# Side-chain swaps in a minibinder for a yeast glutathione S-transferase

The target is the GST C-terminal domain of glutathione S-transferase omega-like 2 from *Saccharomyces cerevisiae*.

Target sequence: PAQLKTQIDDFNSWVYDSINNGVYKTGFAEKAEVYESEVNNVFEHLDKVEKILSDKYSKLKAKYGEEDRQKILGEFFTVGDQLTEADIRLYTTVIRFDPVYVQHFKCNFTSIRAGYPFIHLWVRNLYWNYDAFRYTTDFDHIKLHYTRSHTRI

Starting binder sequence: MSKKDKDKEKEKKKKLEKKILLILREVQKEEFHNNMKFMEKLMEEKLAKHGPEKHEEIKKRFQKAMEIERKYNDKVMKAIEKQLKKLNQ

Here is the predicted structure of the unmutated complex.
């Protein structure tokens, strides 16, 4: 729908600038002040995503009741109530964040797993509930698989 | 729910999964090219800022990051094609 397309394009624009590219700006910064500016910008925008998802989870909880987790997760997406290109584009950076960007690009204030519970829930919902994500994600660093066997969903 | 209703839901899910894979394939291609282009730009900027004594270190650092990105893209693209092949059987 045209209205959702505008929301997707807006979301993708700042995700592209500040998250997808932000991890590279952080990883290749040479001066401490540039590194600090860029890494803060990455985490500020991850905070923004976390707020969006946290607010959506709260609304879905109110709509379906806390115990109906399947109905909640069935609409738990970044833009609107269905899986869109916005989720797919964000997924590509988020799924690599802990095994690659924390380590190699020093995006290391926290990990997705430790610091972003709603982004973590969102990425697990995509990974475990859609074969398209599950079987196209290669983990040499098995943090999301380890998380599933650890959390007993 | 009837067997007919369950078959319809399974077919619906299969079509959704194929749609996700097709979008993911195109998104992954675009993200790979954008990331490589961005890393080349950053490397050029760093080479311009530093004298020749640092150029080998800068090139090695970016070459390693580009290799990591290339290997990741190859694995994801192969996995996407494998999943699409399974859905078309």
């Amino acid at each position: 729908p045209a209205q959702l397309k505008t929301q997707i394009d807006d979301f993708n624009s700042w995700v592209y600038d500040s998250i997808n590219n932000g991890v590279y700006k952080t990883g290749f910064a040479e001066k401490a002040e540039v590194y600090e500016s860029e890494v803060n910008n990455v985490f500020e925008h991850l905070d923004k995503v976390e707020k969006i998802l946290s607010d959506k989870y709260s609304k879905l909880k109110a709509k379906y009741g806390e115990e109906d987790r399947q109905k909640i997760l069935g609409e738990f997406f970044t833009v609107g109530d269905q899986l869109t290109e916005a989720d797919i584009r964000l997924y590509t950076t988020v799924i690599r964040f802990d095994p690659v960007y924390v380590q190699h690009f020093k995006c290391n204030f926290t990990s997705i797993r430790a610091g972003y519970p709603f982004i973590h829930l969102w990425v697990r919902n995509l990974y475990w509930n859609y074969d398209a994500f599950r079987y196209t994600t290669d983990f040499d660093h098995i943090k999301l698989h380890y998380t599933r066997s650890h959390t007993r969903i | 729910m009837s067997k007919k209703d369950k078959d319809k839901e399974k077919e619906k899910k299969k079509k959704l999964e194929k749609k996700i894979l097709l979008i993911l394939r195109e998104v992954q291609k675009e993200e790979f090219h954008n990331n490589m282009k961005f890393m080349e730009k950053l490397m050029e900027e760093k080479l311009a800022k530093h004298g020749p004594e640092k150029h080998e270190e800068i090139k090695k650092r970016f070459q390693k990051a580009m290799e990591i990105e290339r290997k990741y893209n190859d694995k994801v693209m192969k996995a996407i094609e494998k999943q699409l092949k399974k859905l078309n059987q």

All structures and binding effects described here are computed predictions, not measurements.

## 1. E17D and K75D

The starting binder is our reference, the design to beat. Its E17 lies against target Y130 and D131 and hydrogen-bonds to the backbone of D131 and A132, while its K75 has no steady partner. Would dropping the E17D/K75D design mean missing a better binder?

No, predicted binding is about the same, so the reference stays. The shorter D17 loses those contacts yet remains near the negative charge of target D131, and binder K13 loses its bond to the target N129 backbone. New hydrogen bonds, including one from binder D75 to target H141, may compensate.

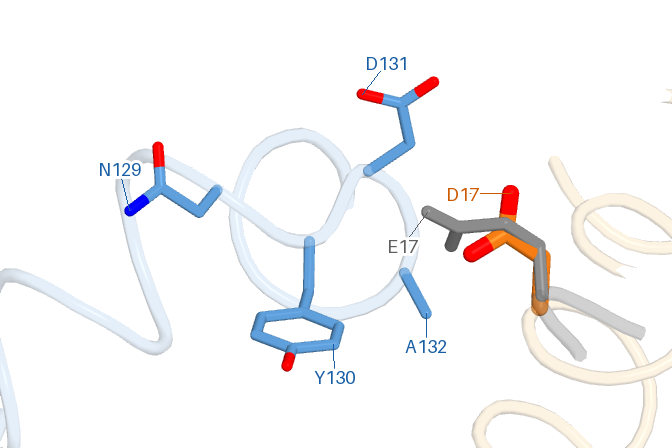
E17D beside target N129, Y130, D131 and A132, with the old side chain gray, the new one orange and target residues blue. These views use one predicted model apiece and draw its polar contacts as dashes; the description keeps to bonds found in a majority of the models.

## 2. V27N, F62V and K75R

Binder V27 touches target I88 and R89, binder F62 rests on target F28, and binder K75 lacks a lasting contact. Does the V27N/F62V/K75R design outperform the reference?

No, they are predicted to perform alike, and the swaps are set aside. N27 hydrogen-bonds to target R89 and T92, V62 meets target I153 instead of F28, and R75 bonds to target H141. Polar gains may balance the lost hydrophobic packing.

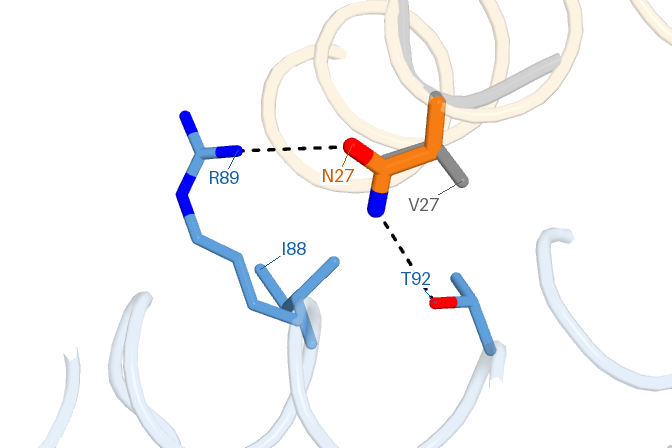
V27N with target I88, R89 and T92, the old binder overlaid on the new pose.

## 3. E17P and L42F

In the binder's first helix, E17 holds the target backbone at D131 and A132, and L42 touches target F28. Would you expect E17P with L42F to destabilise the complex?

Yes, the complex is predicted to be greatly destabilised. No reliable pose emerges, so contacts cannot explain the result. Proline lacks the amide hydrogen that helical bonding needs, making it the likelier culprit, though L42F may contribute.

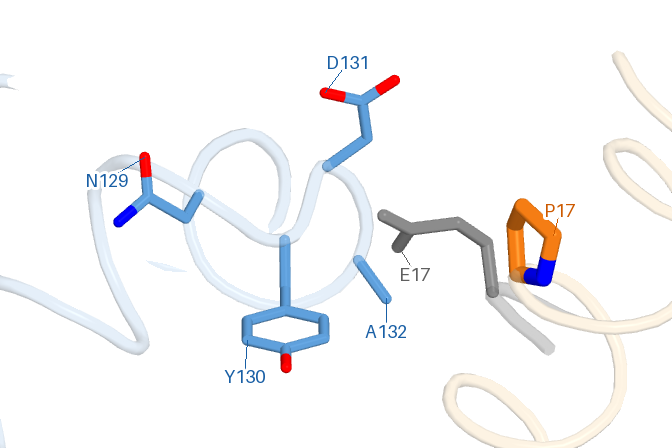
E17P with target N129, Y130, D131 and A132.

## 4. E17Q, I20F and F62L

Binder I20 nestles among target L83, Y130, A132 and F133, one turn from binder E17 and its backbone bonds. Binder F62 contacts target F28. Does the E17Q/I20F/F62L design retain less affinity than the reference?

Yes, its predicted affinity is lower. L62 still reaches target F28, but Q17 only grazes target D131 and A132, and F20 keeps just target L83 and Y130. Binder K13 also loses its backbone bond. A looser grip on this patch probably outweighs the contacts gained elsewhere.

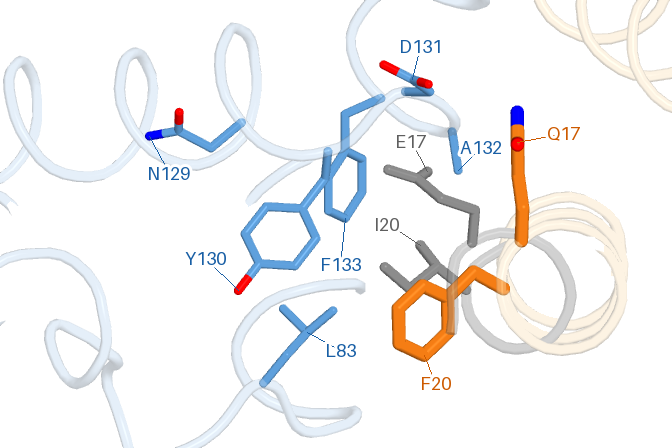
I20F and E17Q with target L83 and N129 through F133.

## 5. I20F and R61L

Binder I20 occupies the hydrophobic patch around target Y130 and F133, whereas binder R61 merely brushes target G27 and F28. Would passing over I20F with R61L cost us a better binder?

No, predicted binding declines sharply. L61 finds target I153, but F20 again loses target A132 and F133, and binder K13 again releases target N129. The repeated pattern suggests that a rigid ring fits poorly where isoleucine sits, although neither design tests I20F alone.

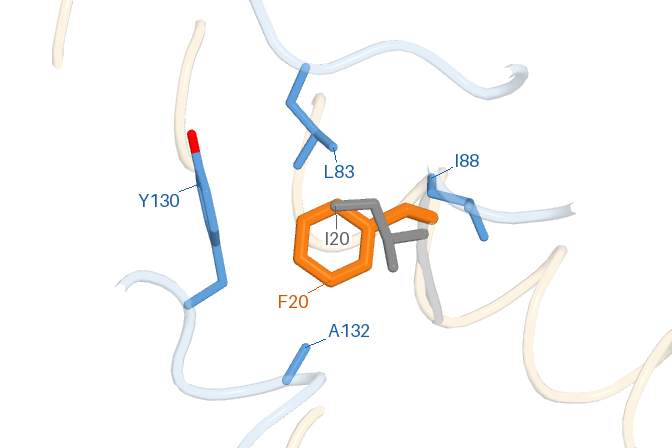
I20F with target L83, I88, Y130 and A132, the old binder overlaid on the new pose.

## 6. F38W and R61F

Binder F38 spans target N21, Y24 and K25, while binder R61 only skims the target. Does the F38W/R61F design bind better than the reference?

No, the two are modelled to bind alike, and the reference stands. W38 keeps only target K25, while F61 settles against target F28, T151 and I153. Added packing at one site may offset a poorer fit of tryptophan at the other.

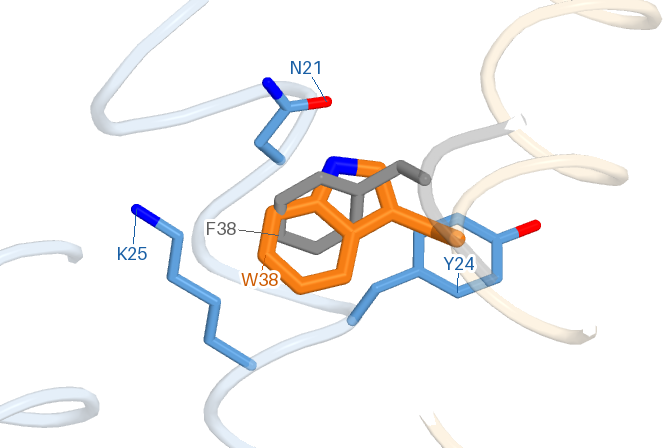
F38W with target N21, Y24 and K25.

## 7. K49D, K71E and Q83L

Binder K49 and K71 have no steady target partners, and binder Q83 leans on target Y135. Should K49D, K71E and Q83L together destabilise the complex?

No, the complex is predicted to be stabilised, and this design becomes the reference. E71 touches and hydrogen-bonds to target H145. D49 makes no lasting contact, and binder L83 only brushes target D131, A132 and Y135. Glutamate is a good acceptor for a histidine's hydrogen bond, which offers the clearest explanation, but the swaps' effects cannot be separated.

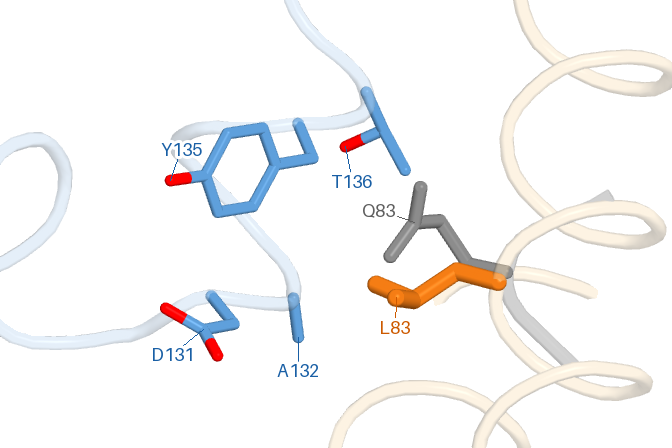
Q83L with target D131, A132, Y135 and T136.

## 8. F38N and A65H

Binder F38 covers target N21, Y24 and K25, and the small binder A65 scarcely reaches target F28 and I153. Does the F38N/A65H design hold less affinity than the new reference?

No, computed affinity is about the same, and neither swap is kept. N38 trades the ring's packing for a hydrogen bond to target N21, while H65 rests on target F28. The ring at binder position 38 seems dispensable, at least when other contacts form.

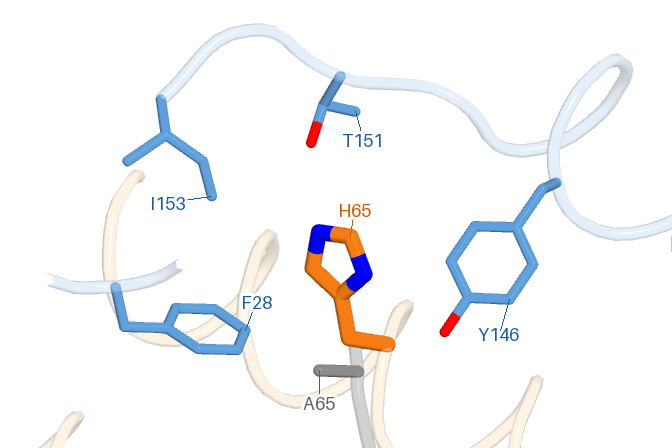
A65H with target F28, Y146, T151 and I153.

## 9. L24F and F62H

Binder L24 sits against target I88, and binder F62 against target F28. If we discard L24F with F62H, do we miss a better binder?

No, expected binding hardly changes, so the reference holds. F24 keeps target I88 and adds F133, and H62 stays on target F28. Both sites appear to accommodate these rings, but the added contact brings no clear net benefit.

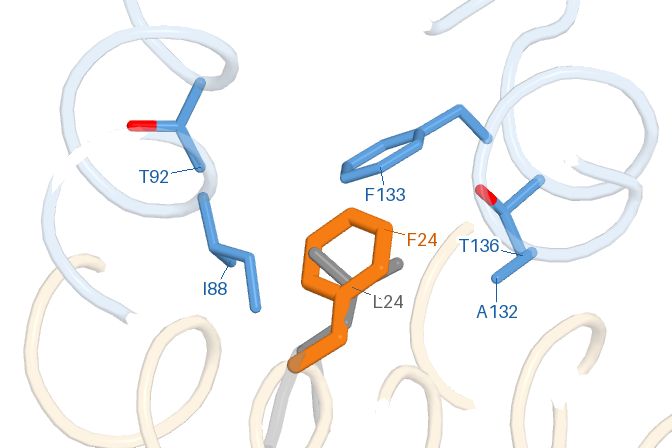
L24F with target I88, T92, A132, F133 and T136.

## 10. R61W and K75F

In the current reference, binder R61 grazes target F28 and I153, and binder K75 lies against target H141. Does the R61W/K75F design outperform it?

No, it is predicted to underperform. W61 contacts target S149, T151 and I153 and bonds to the T151 backbone, while F75 shifts to target D138. These contacts do not readily explain the decline. Placing a nonpolar ring beside aspartate, while removing two positive charges, may be costly.

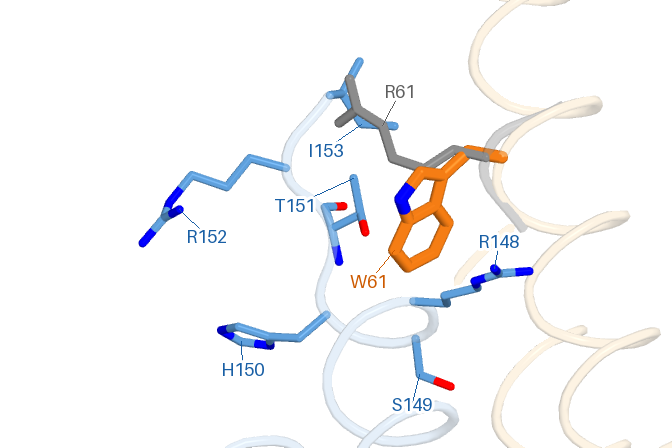
R61W with target R148 through I153, the old binder overlaid on the new pose.

## 11. K46Q and K54R

Binder K46 touches target F28 and E30 and hydrogen-bonds to the F28 backbone. Binder K54 has no regular partner. Would you expect K46Q with K54R to make the complex less stable?

No, modelled stability rises, and both swaps join the reference. Q46 preserves the backbone bond, R54 forms a salt bridge with target E30, and binder H50 closes against that same glutamate. Plausibly, glutamine suffices as a hydrogen-bond donor while arginine's reach supplies the charge pairing.

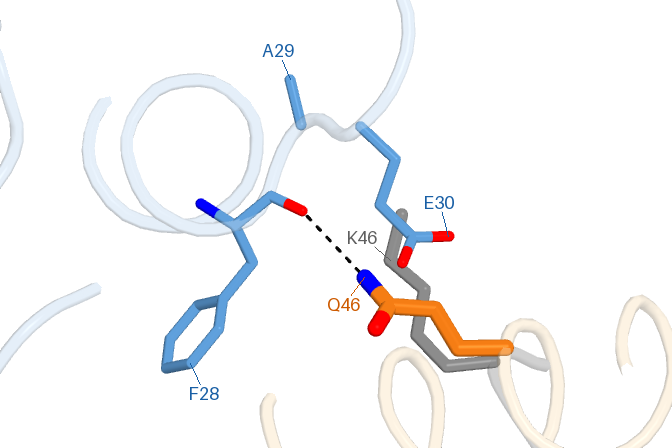
K46Q with target F28, A29 and E30.

## 12. L21F, N35Q and M39K

Binder L21 touches target A132, binder N35 hydrogen-bonds to target N20 and Y24, and binder M39 lies across target Y24 and F28. Does the L21F/N35Q/M39K design retain less affinity than the reference?

Yes, it is predicted to retain far less. F21 adds contact with target D131, but Q35 abandons its partners for target N21, and K39 loses target F28. Binder K13 and E31 also lose hydrogen bonds. A longer amide and a charge beside aromatic rings could both disturb the fit, as could the bulkier F21.

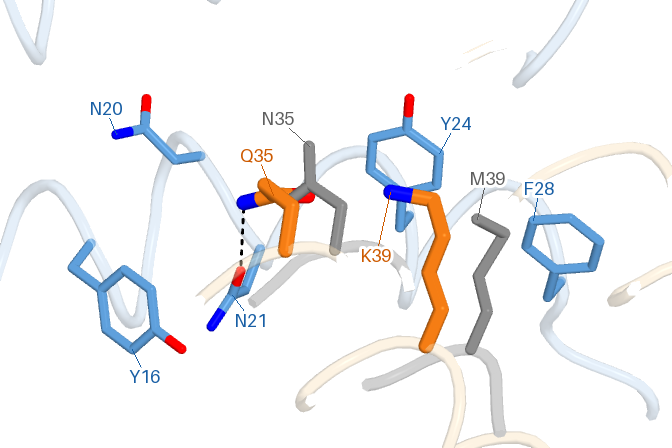
N35Q and M39K with target Y16, N20, N21, Y24 and F28.

## 13. K64V, E71Q and K75H

Along the binder's second helix, K64 skims target S149 and T151, E71 bonds to target H145, and K75 touches target H141. Would leaving out the K64V/E71Q/K75H design mean overlooking a better binder?

No, predicted binding is similar, and the reference is unchanged. V64 meets target T151, Q71 keeps the bond to target H145, and H75 adds one to target D138. Hydrogen bonding may therefore matter more than charge at binder position 71.

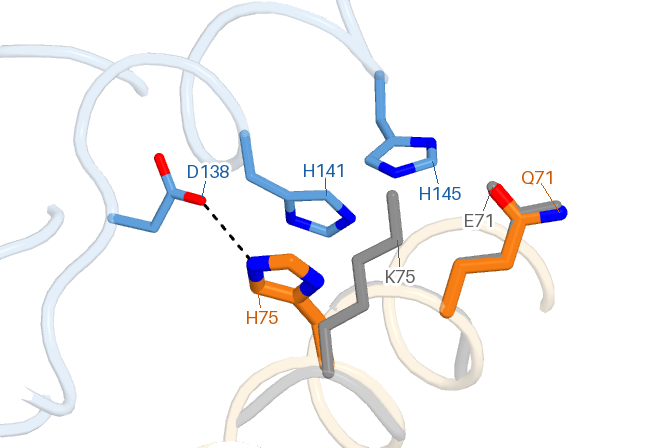
K75H and E71Q with target D138, H141 and H145.

## 14. I23K and F38L

Binder I23 rests on target E85 and I88, and binder F38 on target N21, Y24 and K25. Does the I23K/F38L design outperform the reference?

Yes, it is predicted to bind better and becomes the reference. K23 keeps both contacts and adds a salt bridge to target E85. L38 retains target N21 and Y24, and binder L24 gains target F133. Lysine probably suits this mixed site by offering both a hydrocarbon stem and a charged tip, though F38L may share the credit.

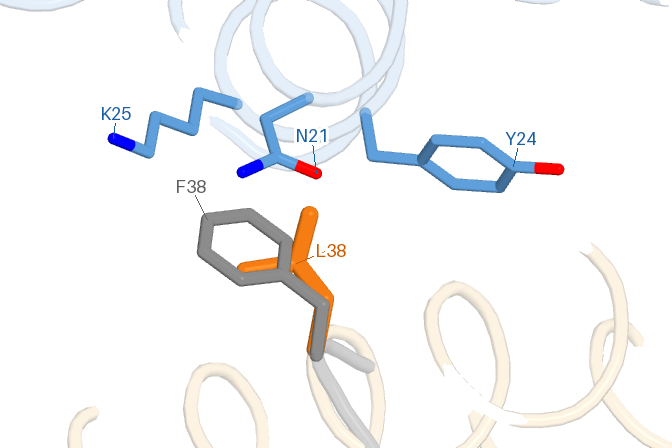
F38L with target N21, Y24 and K25.

## 15. N73H and K75G

Binder N73 has no steady contact, while binder K75 now touches target H141 and H145 and hydrogen-bonds to the latter. Would you expect N73H with K75G to destabilise the complex?

No, predicted stability stays about the same, and the reference remains. H73 finds no partner, and G75 hardly reaches target H141. The lost contacts suggest a penalty that does not appear, so binder position 75 probably contributes little.

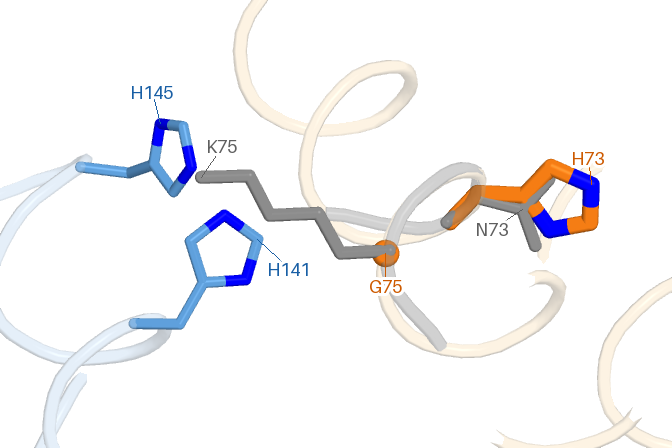
K75G and N73H with target H141 and H145.

## What this target wants from a binder

Design 14 is the best overall, with predicted binding far better than the start. It carries I23K, F38L, K46Q, K49D, K54R, K71E and Q83L.

Final binder sequence: MSKKDKDKEKEKKKKLEKKILLKLREVQKEEFHNNMKLMEKLMEEQLADHGPERHEEIKKRFQKAMEIEREYNDKVMKAIEKLLKKLNQ

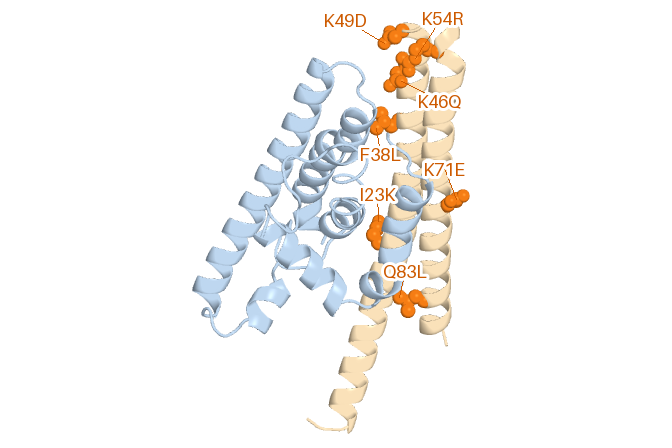
The final complex, with the target pale blue, the binder pale orange and side chains that differ from the start as orange spheres.

The predictions favor aliphatic side chains at binder positions 20, 21, 24 and 27, facing the target surface around I88, A132 and F133. They also favor keeping binder N35 and M39 against the target's Y24 and F28 patch, where leucine suffices at position 38.

Around these patches, the favored designs pair binder K23 with target E85, binder R54 with target E30, and an acceptor at binder position 71 with target H145, although each arrives alongside other swaps. Binder E17 and Q46 hold the target backbone. Salt bridges from binder E30 and E31 to target R89, and from binder E69 to target R96, persist but go untested.

The predictions argue against designs with proline at binder position 17, phenylalanine at 20, or the combinations L21F/N35Q/M39K and R61W/K75F. Extra contacts from larger side chains do not reliably improve predicted binding.